A phenylalanine on a loop, just ahead of a serine and a cysteine, marked the binding site on the target, a CHC2-type zinc finger domain-containing protein from Alphaproteobacteria. The binder was a 63-residue helical miniprotein. All structures and effects described here were computed, not measured.

Target sequence: MTNPAETLKRSLSPERYYTKTLKGCFGKPTRQGWHMWEGLCPFHADTRPGSFVVNKATGAFKCFSCGEQGGDIITFHMKANHVGFLGALKELKGGL

Starting binder: MSEEEFEEYVELLKRYDPGEAFRRFAERMLEREGEEALDRILEDDDAFELFNEAKERVRRERS

Folding the sequences together gives this model.
């Protein structure tokens, strides 16, 4: 039986998730799929774009200002909304 | 990330908050080495960890 988190990741689009969830848009891509986010980091009292990046293919994220990071949109959702893993899975399923 | 780049970021952290220090560092990279150098920094997980270490070291030195 397939891992429920892996099944959900295959059905989710990081591009659609971040576009729907964050103010702003994807900036220019790098060679490995990273985009500077043309908007603010959601994890700290950010005032100016230029420090938050997301990977459109994997959903990974980094903030070079506050140091927040994660490897996928499940981790992003957990941290941004202060929910546990199972709560994040439920919310991501419901909000696709 | 080179030792020279790391030291440059550390010096910026002595004067600016981490976000402003990074934005100024990134602008210098663009001016001197172009978009490809900035892409290298953005893609490099080891560089990300070095930026985080620099922030911690400067904070401890100011205690």

In the starting model, the binder's Phe22, Leu42, Phe48 and Phe51 surrounded the target's Phe64, while its Glu43 reached toward the target's Thr30–Gln32 loop. Each trial was compared with the baseline, the best design up to that point.

Modeling suggested that, upon mutation of glutamate 43 to serine, the binder retained its affinity, and the baseline stood. The glutamate, on helix 3, had hydrogen-bonded to the target's Thr30 and the backbone of Arg31 and Gln32, and lay against Trp34. Serine touched only Gln32, but a new salt bridge from binder Asp39 to target Arg31 may have compensated.

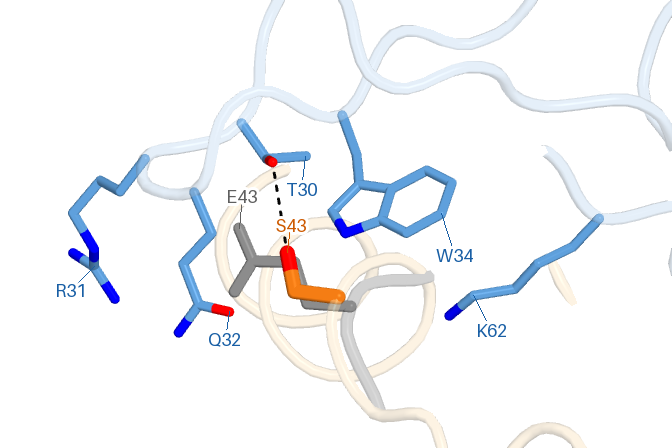
Glutamate 43 to serine near target Thr30, Arg31, Gln32 and Trp34, with the old side chain gray, the new one orange and target residues blue. Dashes in these pictures mark polar contacts in a single prediction; the text goes by what most predictions agree on, which may be fewer bonds.

Mutating glycine 19 to asparagine and leucine 42 to glutamine greatly reduced predicted engagement. No reliable binding mode emerged. Gly19 had made a backbone hydrogen bond to target Ser65, and Leu42 had nestled against target Met36, Val53 and Phe64. Crowding at the glycine or a polar amide on that greasy patch could have been responsible.

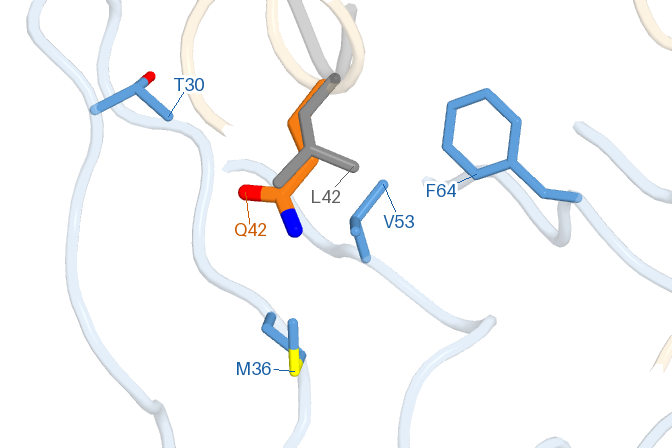
Leucine 42 to glutamine beside target Thr30, Met36, Val53 and Phe64.

With aspartate 44 changed to serine, the binder was predicted to hold the target more firmly, and this became the baseline. Both side chains, in the loop before helix 4, only grazed target Lys62, and binder Leu42 lost touch with target Val53. The contacts did not explain the gain, though thinning a run of acidic residues may have eased repulsion within the binder.

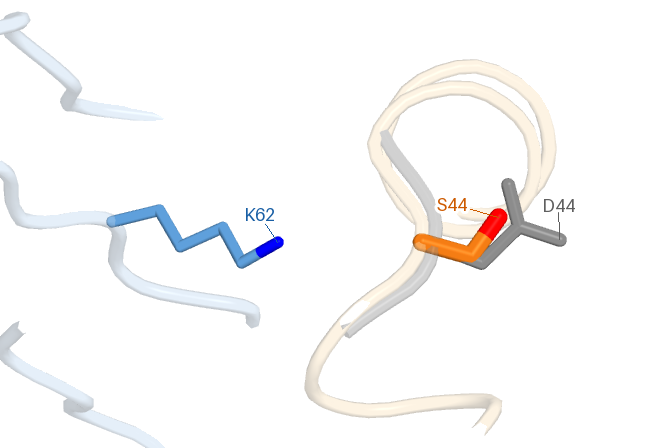
Aspartate 44 to serine near target Lys62.

Upon mutation of phenylalanine 51 to leucine and lysine 55 to glutamine, both on helix 4, modeled affinity fell sharply. Leucine still met target Phe64, but glutamine kept the lysine's hydrogen bond to the Phe64 backbone without the one to Ser65. The binder shifted, and its Gly19 and Arg23 lost their bonds to target Ser65 and Arg48. Lysine may have pinned this loop better, although neither mutation was tested alone.

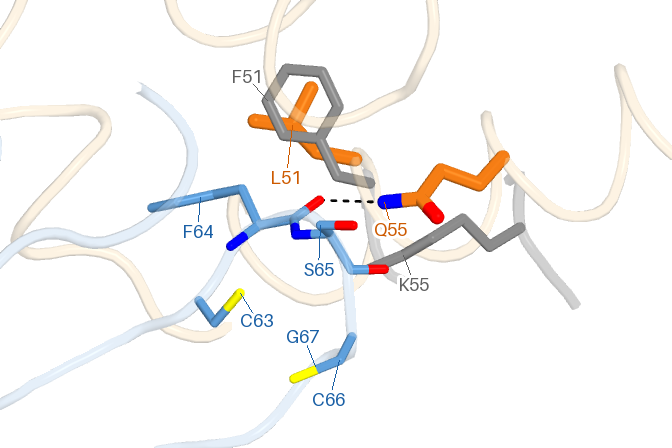
Lysine 55 to glutamine and phenylalanine 51 to leucine along target Cys63 to Gly67.

Changing glutamate 43 to lysine reduced predicted engagement. Lysine rested on target Trp34 and made none of the glutamate's hydrogen bonds, and binder Gly19 let go of target Ser65. Since serine had been tolerated without the position 43 bonds, a long cation near target Arg31 was a plausible further cause.

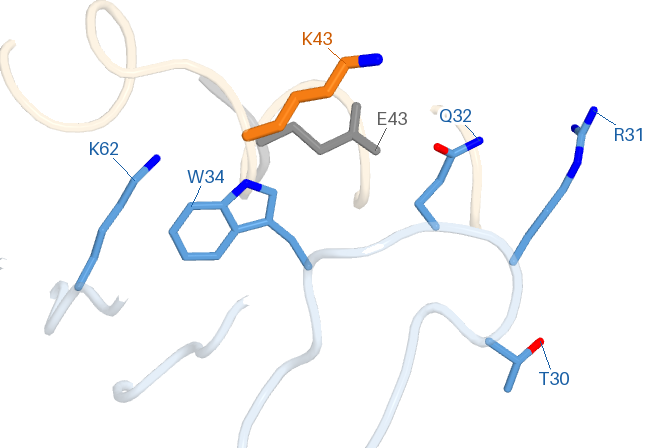
Glutamate 43 to lysine near target Thr30, Arg31, Gln32 and Trp34.

With glutamate 36 mutated to tyrosine, the modeled binder held on about as firmly, and the baseline was kept. This helix 3 glutamate had only brushed target Arg31, and tyrosine found no lasting partner. Small gains nearby, including a hydrogen bond from binder Asp39 to the Arg31 backbone, brought no net benefit.

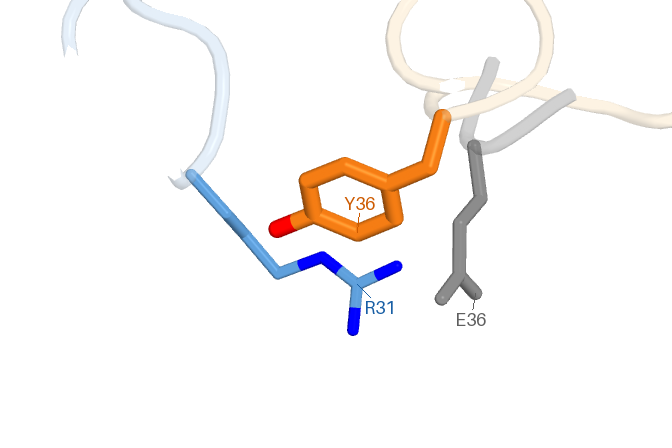
Glutamate 36 to tyrosine near target Arg31.

Modeling indicated a large loss of affinity upon mutation of tyrosine 9 to glutamine and aspartate 45 to leucine. The complex could no longer be placed with confidence. Leucine could not replace the salt bridge from Asp45 to target Lys62. Tyr9, on helix 1, had scarcely reached target Phe64 but may have supported the binder's fold, so the cause remained ambiguous.

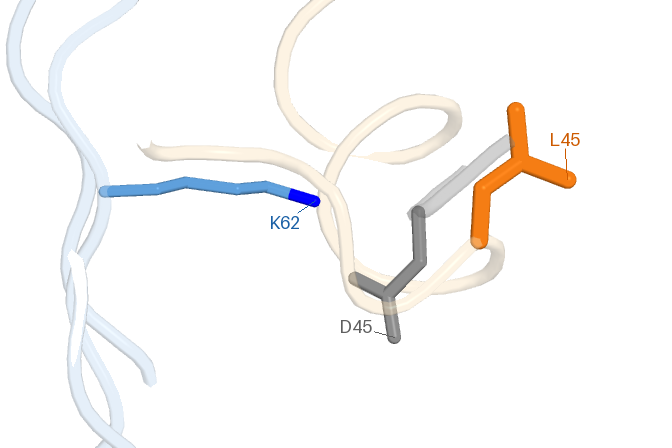
Aspartate 45 to leucine near target Lys62, with the variant laid onto the earlier pose.

Mutating methionine 29 to isoleucine and aspartate 46 to glutamate improved predicted engagement, and both were carried forward. Neither position, on helices 2 and 4 respectively, made sustained contact with the target before or after. Glutamate generally suits helices better than aspartate, so the benefit may have arisen within the binder.

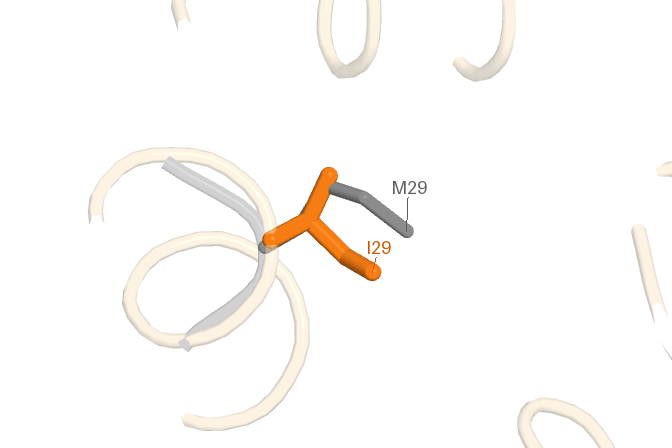
Methionine 29 to isoleucine, with no target residue close enough to draw.

With glutamate 43 changed to tyrosine and asparagine 52 to histidine, the predicted hold was much weaker. Tyrosine lay against target Gln32 and Trp34 and made a backbone hydrogen bond to Lys62, but the bonds to the Thr30–Gln32 loop vanished. Histidine lost the asparagine's faint contact with target Gly67. A bulky ring may have fitted poorly at position 43, though the pair could not establish that.

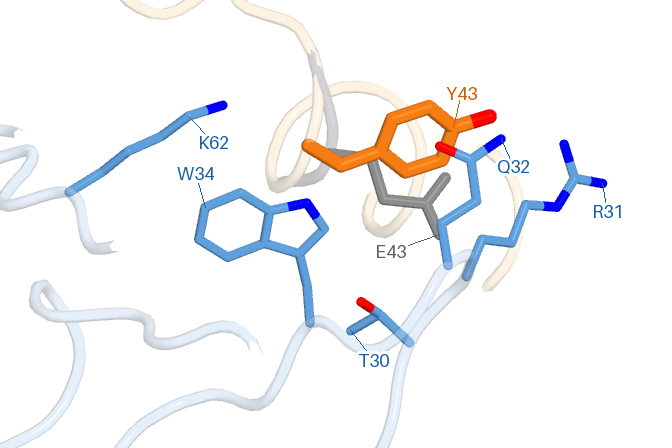
Glutamate 43 to tyrosine near target Thr30, Gln32, Trp34 and Lys62.

Upon mutation of glutamate 36 to alanine, computed affinity was essentially unchanged, as was the baseline. Only the marginal contact with target Arg31 disappeared. With both a small and a large replacement tolerated, this position appeared to contribute little.

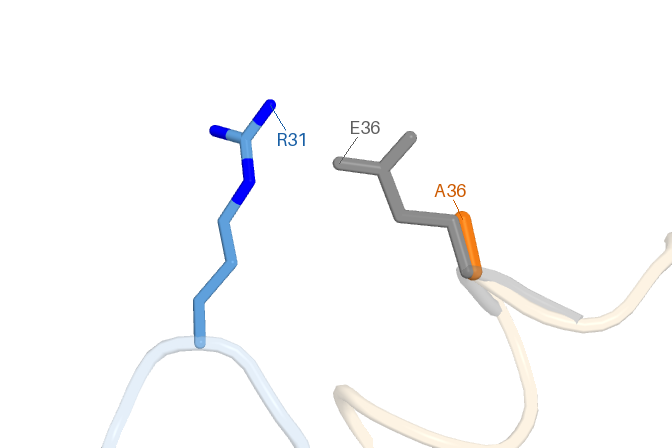
Glutamate 36 to alanine near target Arg31.

Mutating proline 18 to methionine and glutamate 43 to arginine strongly reduced modeled engagement. The binder docked differently: position 18 left target Ser65 for Asp72, and the arginine sat near the like charge of target Lys90. Either losing the rigid proline or reversing the charge might have undermined the original arrangement.

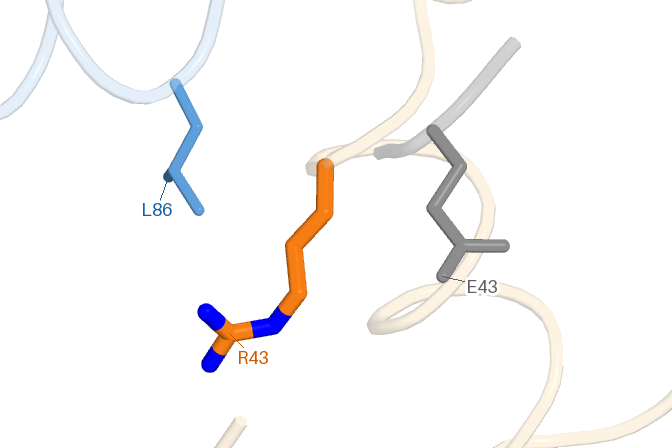
Glutamate 43 to arginine near target Leu86, with the old binder laid onto the new pose.

With glutamate 36 changed to tryptophan and glutamate 43 to arginine, the binder was expected to hold far less firmly. Tryptophan merely skimmed target Arg31, while arginine leaned on target Gln32 and Trp34 without the glutamate's hydrogen bonds. Earlier tolerance at position 36 made the arginine the likelier cause.

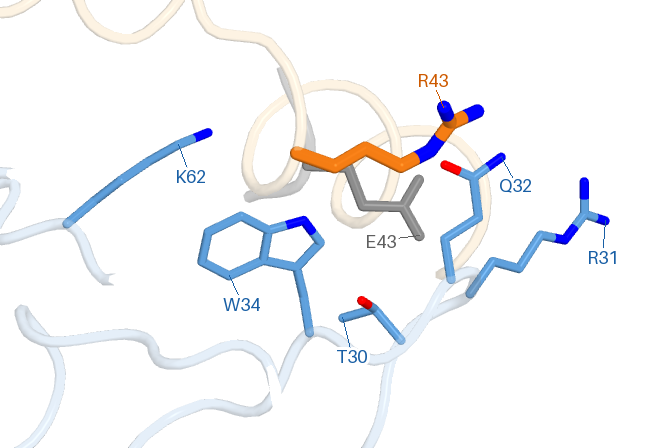
Glutamate 43 to arginine near target Thr30, Arg31, Gln32 and Trp34.

Modeling suggested that mutation of phenylalanine 22 to tyrosine and arginine 23 to glutamine, on helix 2, cost affinity. Tyrosine preserved the contacts with target Ser51 and Phe64. Glutamine kept a hydrogen bond to the target's Arg48 backbone and added one to Pro49, but left Gly50. Binder Pro18 and Leu42 also parted from target Ser65 and Met36, so looser packing may have outweighed the added bond.

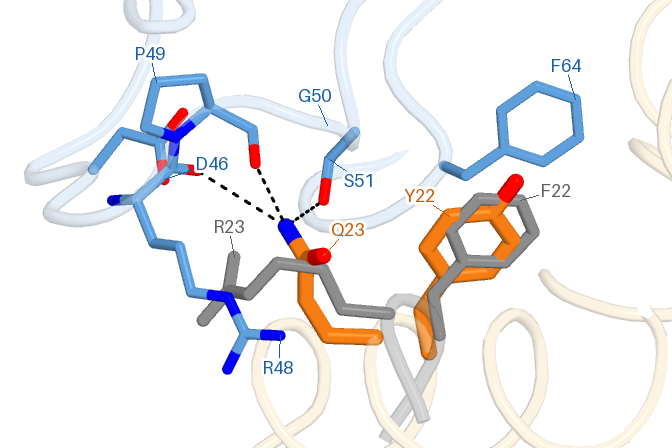
Arginine 23 to glutamine and phenylalanine 22 to tyrosine near target Arg48 to Ser51 and Phe64.

Changing glutamate 27 to arginine and phenylalanine 51 to valine improved computed engagement, giving a new baseline. Position 27, on helix 2, stayed clear of the target, and valine met target Phe64 as the ring had. An aromatic residue thus seemed unnecessary at position 51, but the contacts did not reveal which mutation helped.

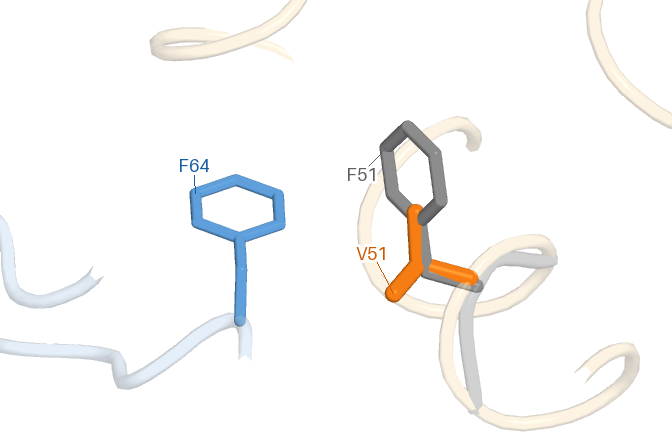
Phenylalanine 51 to valine against target Phe64.

With glutamate 43 alone mutated to tyrosine, the predicted grip weakened greatly. The ring contacted target Arg31, Gln32 and Trp34 and the backbone bond to Lys62 survived, but the hydrogen bonds to the loop were lost, as was the contact between binder Phe22 and target Ser51. Given serine's tolerance, bulk probably added to the penalty.

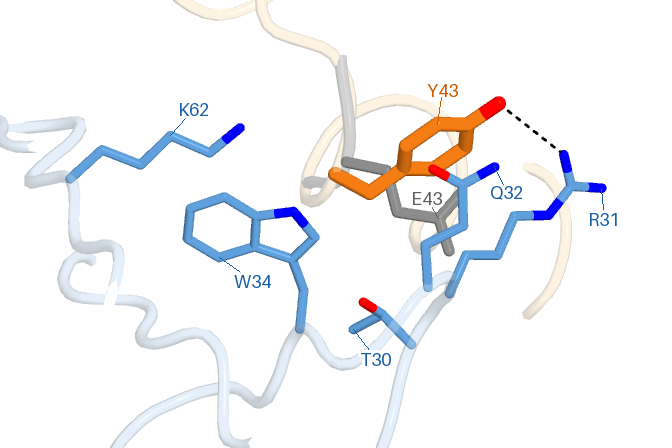
Glutamate 43 to tyrosine beside target Arg31, Gln32, Trp34 and Lys62.

Upon mutation of phenylalanine 22 to glutamine and phenylalanine 48 to glycine, predicted affinity dropped steeply. The model yielded no dependable complex. Both rings had flanked target Phe64, and Phe48 had also spanned target Lys62, Cys63, Gly67 and Gln69. Removing them probably stripped away much of the nonpolar interface, and glycine may have loosened helix 4.

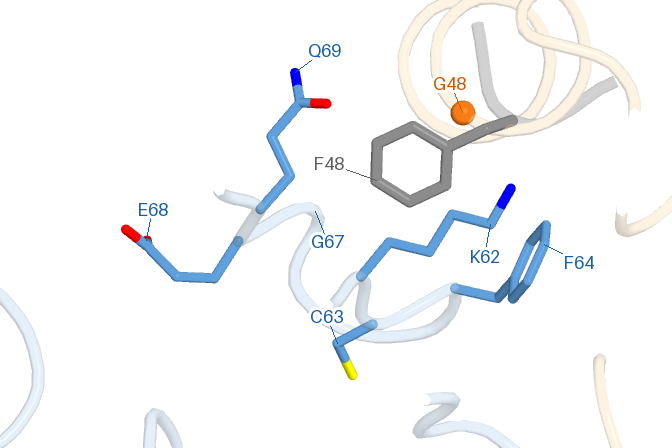
Phenylalanine 48 to glycine near target Lys62 to Phe64 and Gly67 to Gln69, with the variant laid onto the earlier pose.

The best design combined glutamate 27 to arginine, methionine 29 to isoleucine, aspartate 44 to serine, aspartate 46 to glutamate and phenylalanine 51 to valine. It was predicted to bind far better than the starting design, with a confidently modeled interface.

Final binder: MSEEEFEEYVELLKRYDPGEAFRRFARRILEREGEEALDRILESDEAFELVNEAKERVRRERS

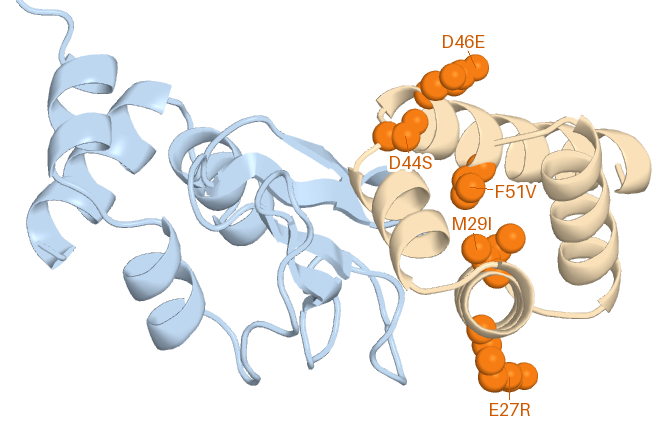
The final complex, with the target pale blue, the binder pale orange and side chains that differ from the start as orange spheres.

The predictions favored a nonpolar collar around the target's Phe64: aromatic rings at binder positions 22 and 48, leucine at 42 and a hydrophobic residue at 51, where valine sufficed. Around it, the favored design kept Pro18, Gly19 and Lys55 against the target's Phe64–Ser65 loop, Arg23 along its Arg48 and Gly50, and the acids Glu35 and Asp45 opposite its Lys28 and Lys62. Evidence for these positions came from modeled contacts and paired mutations, so their individual weights remained uncertain.

The clearest preference was at binder position 43, facing the target's Thr30–Gln32 loop, where glutamate or a small serine was suitable and long cations or tyrosine were disfavored. Position 36 was permissive. The predictions argued against putting polar residues or glycine into the collar, and the gains came with mutations that largely preserved the existing contacts.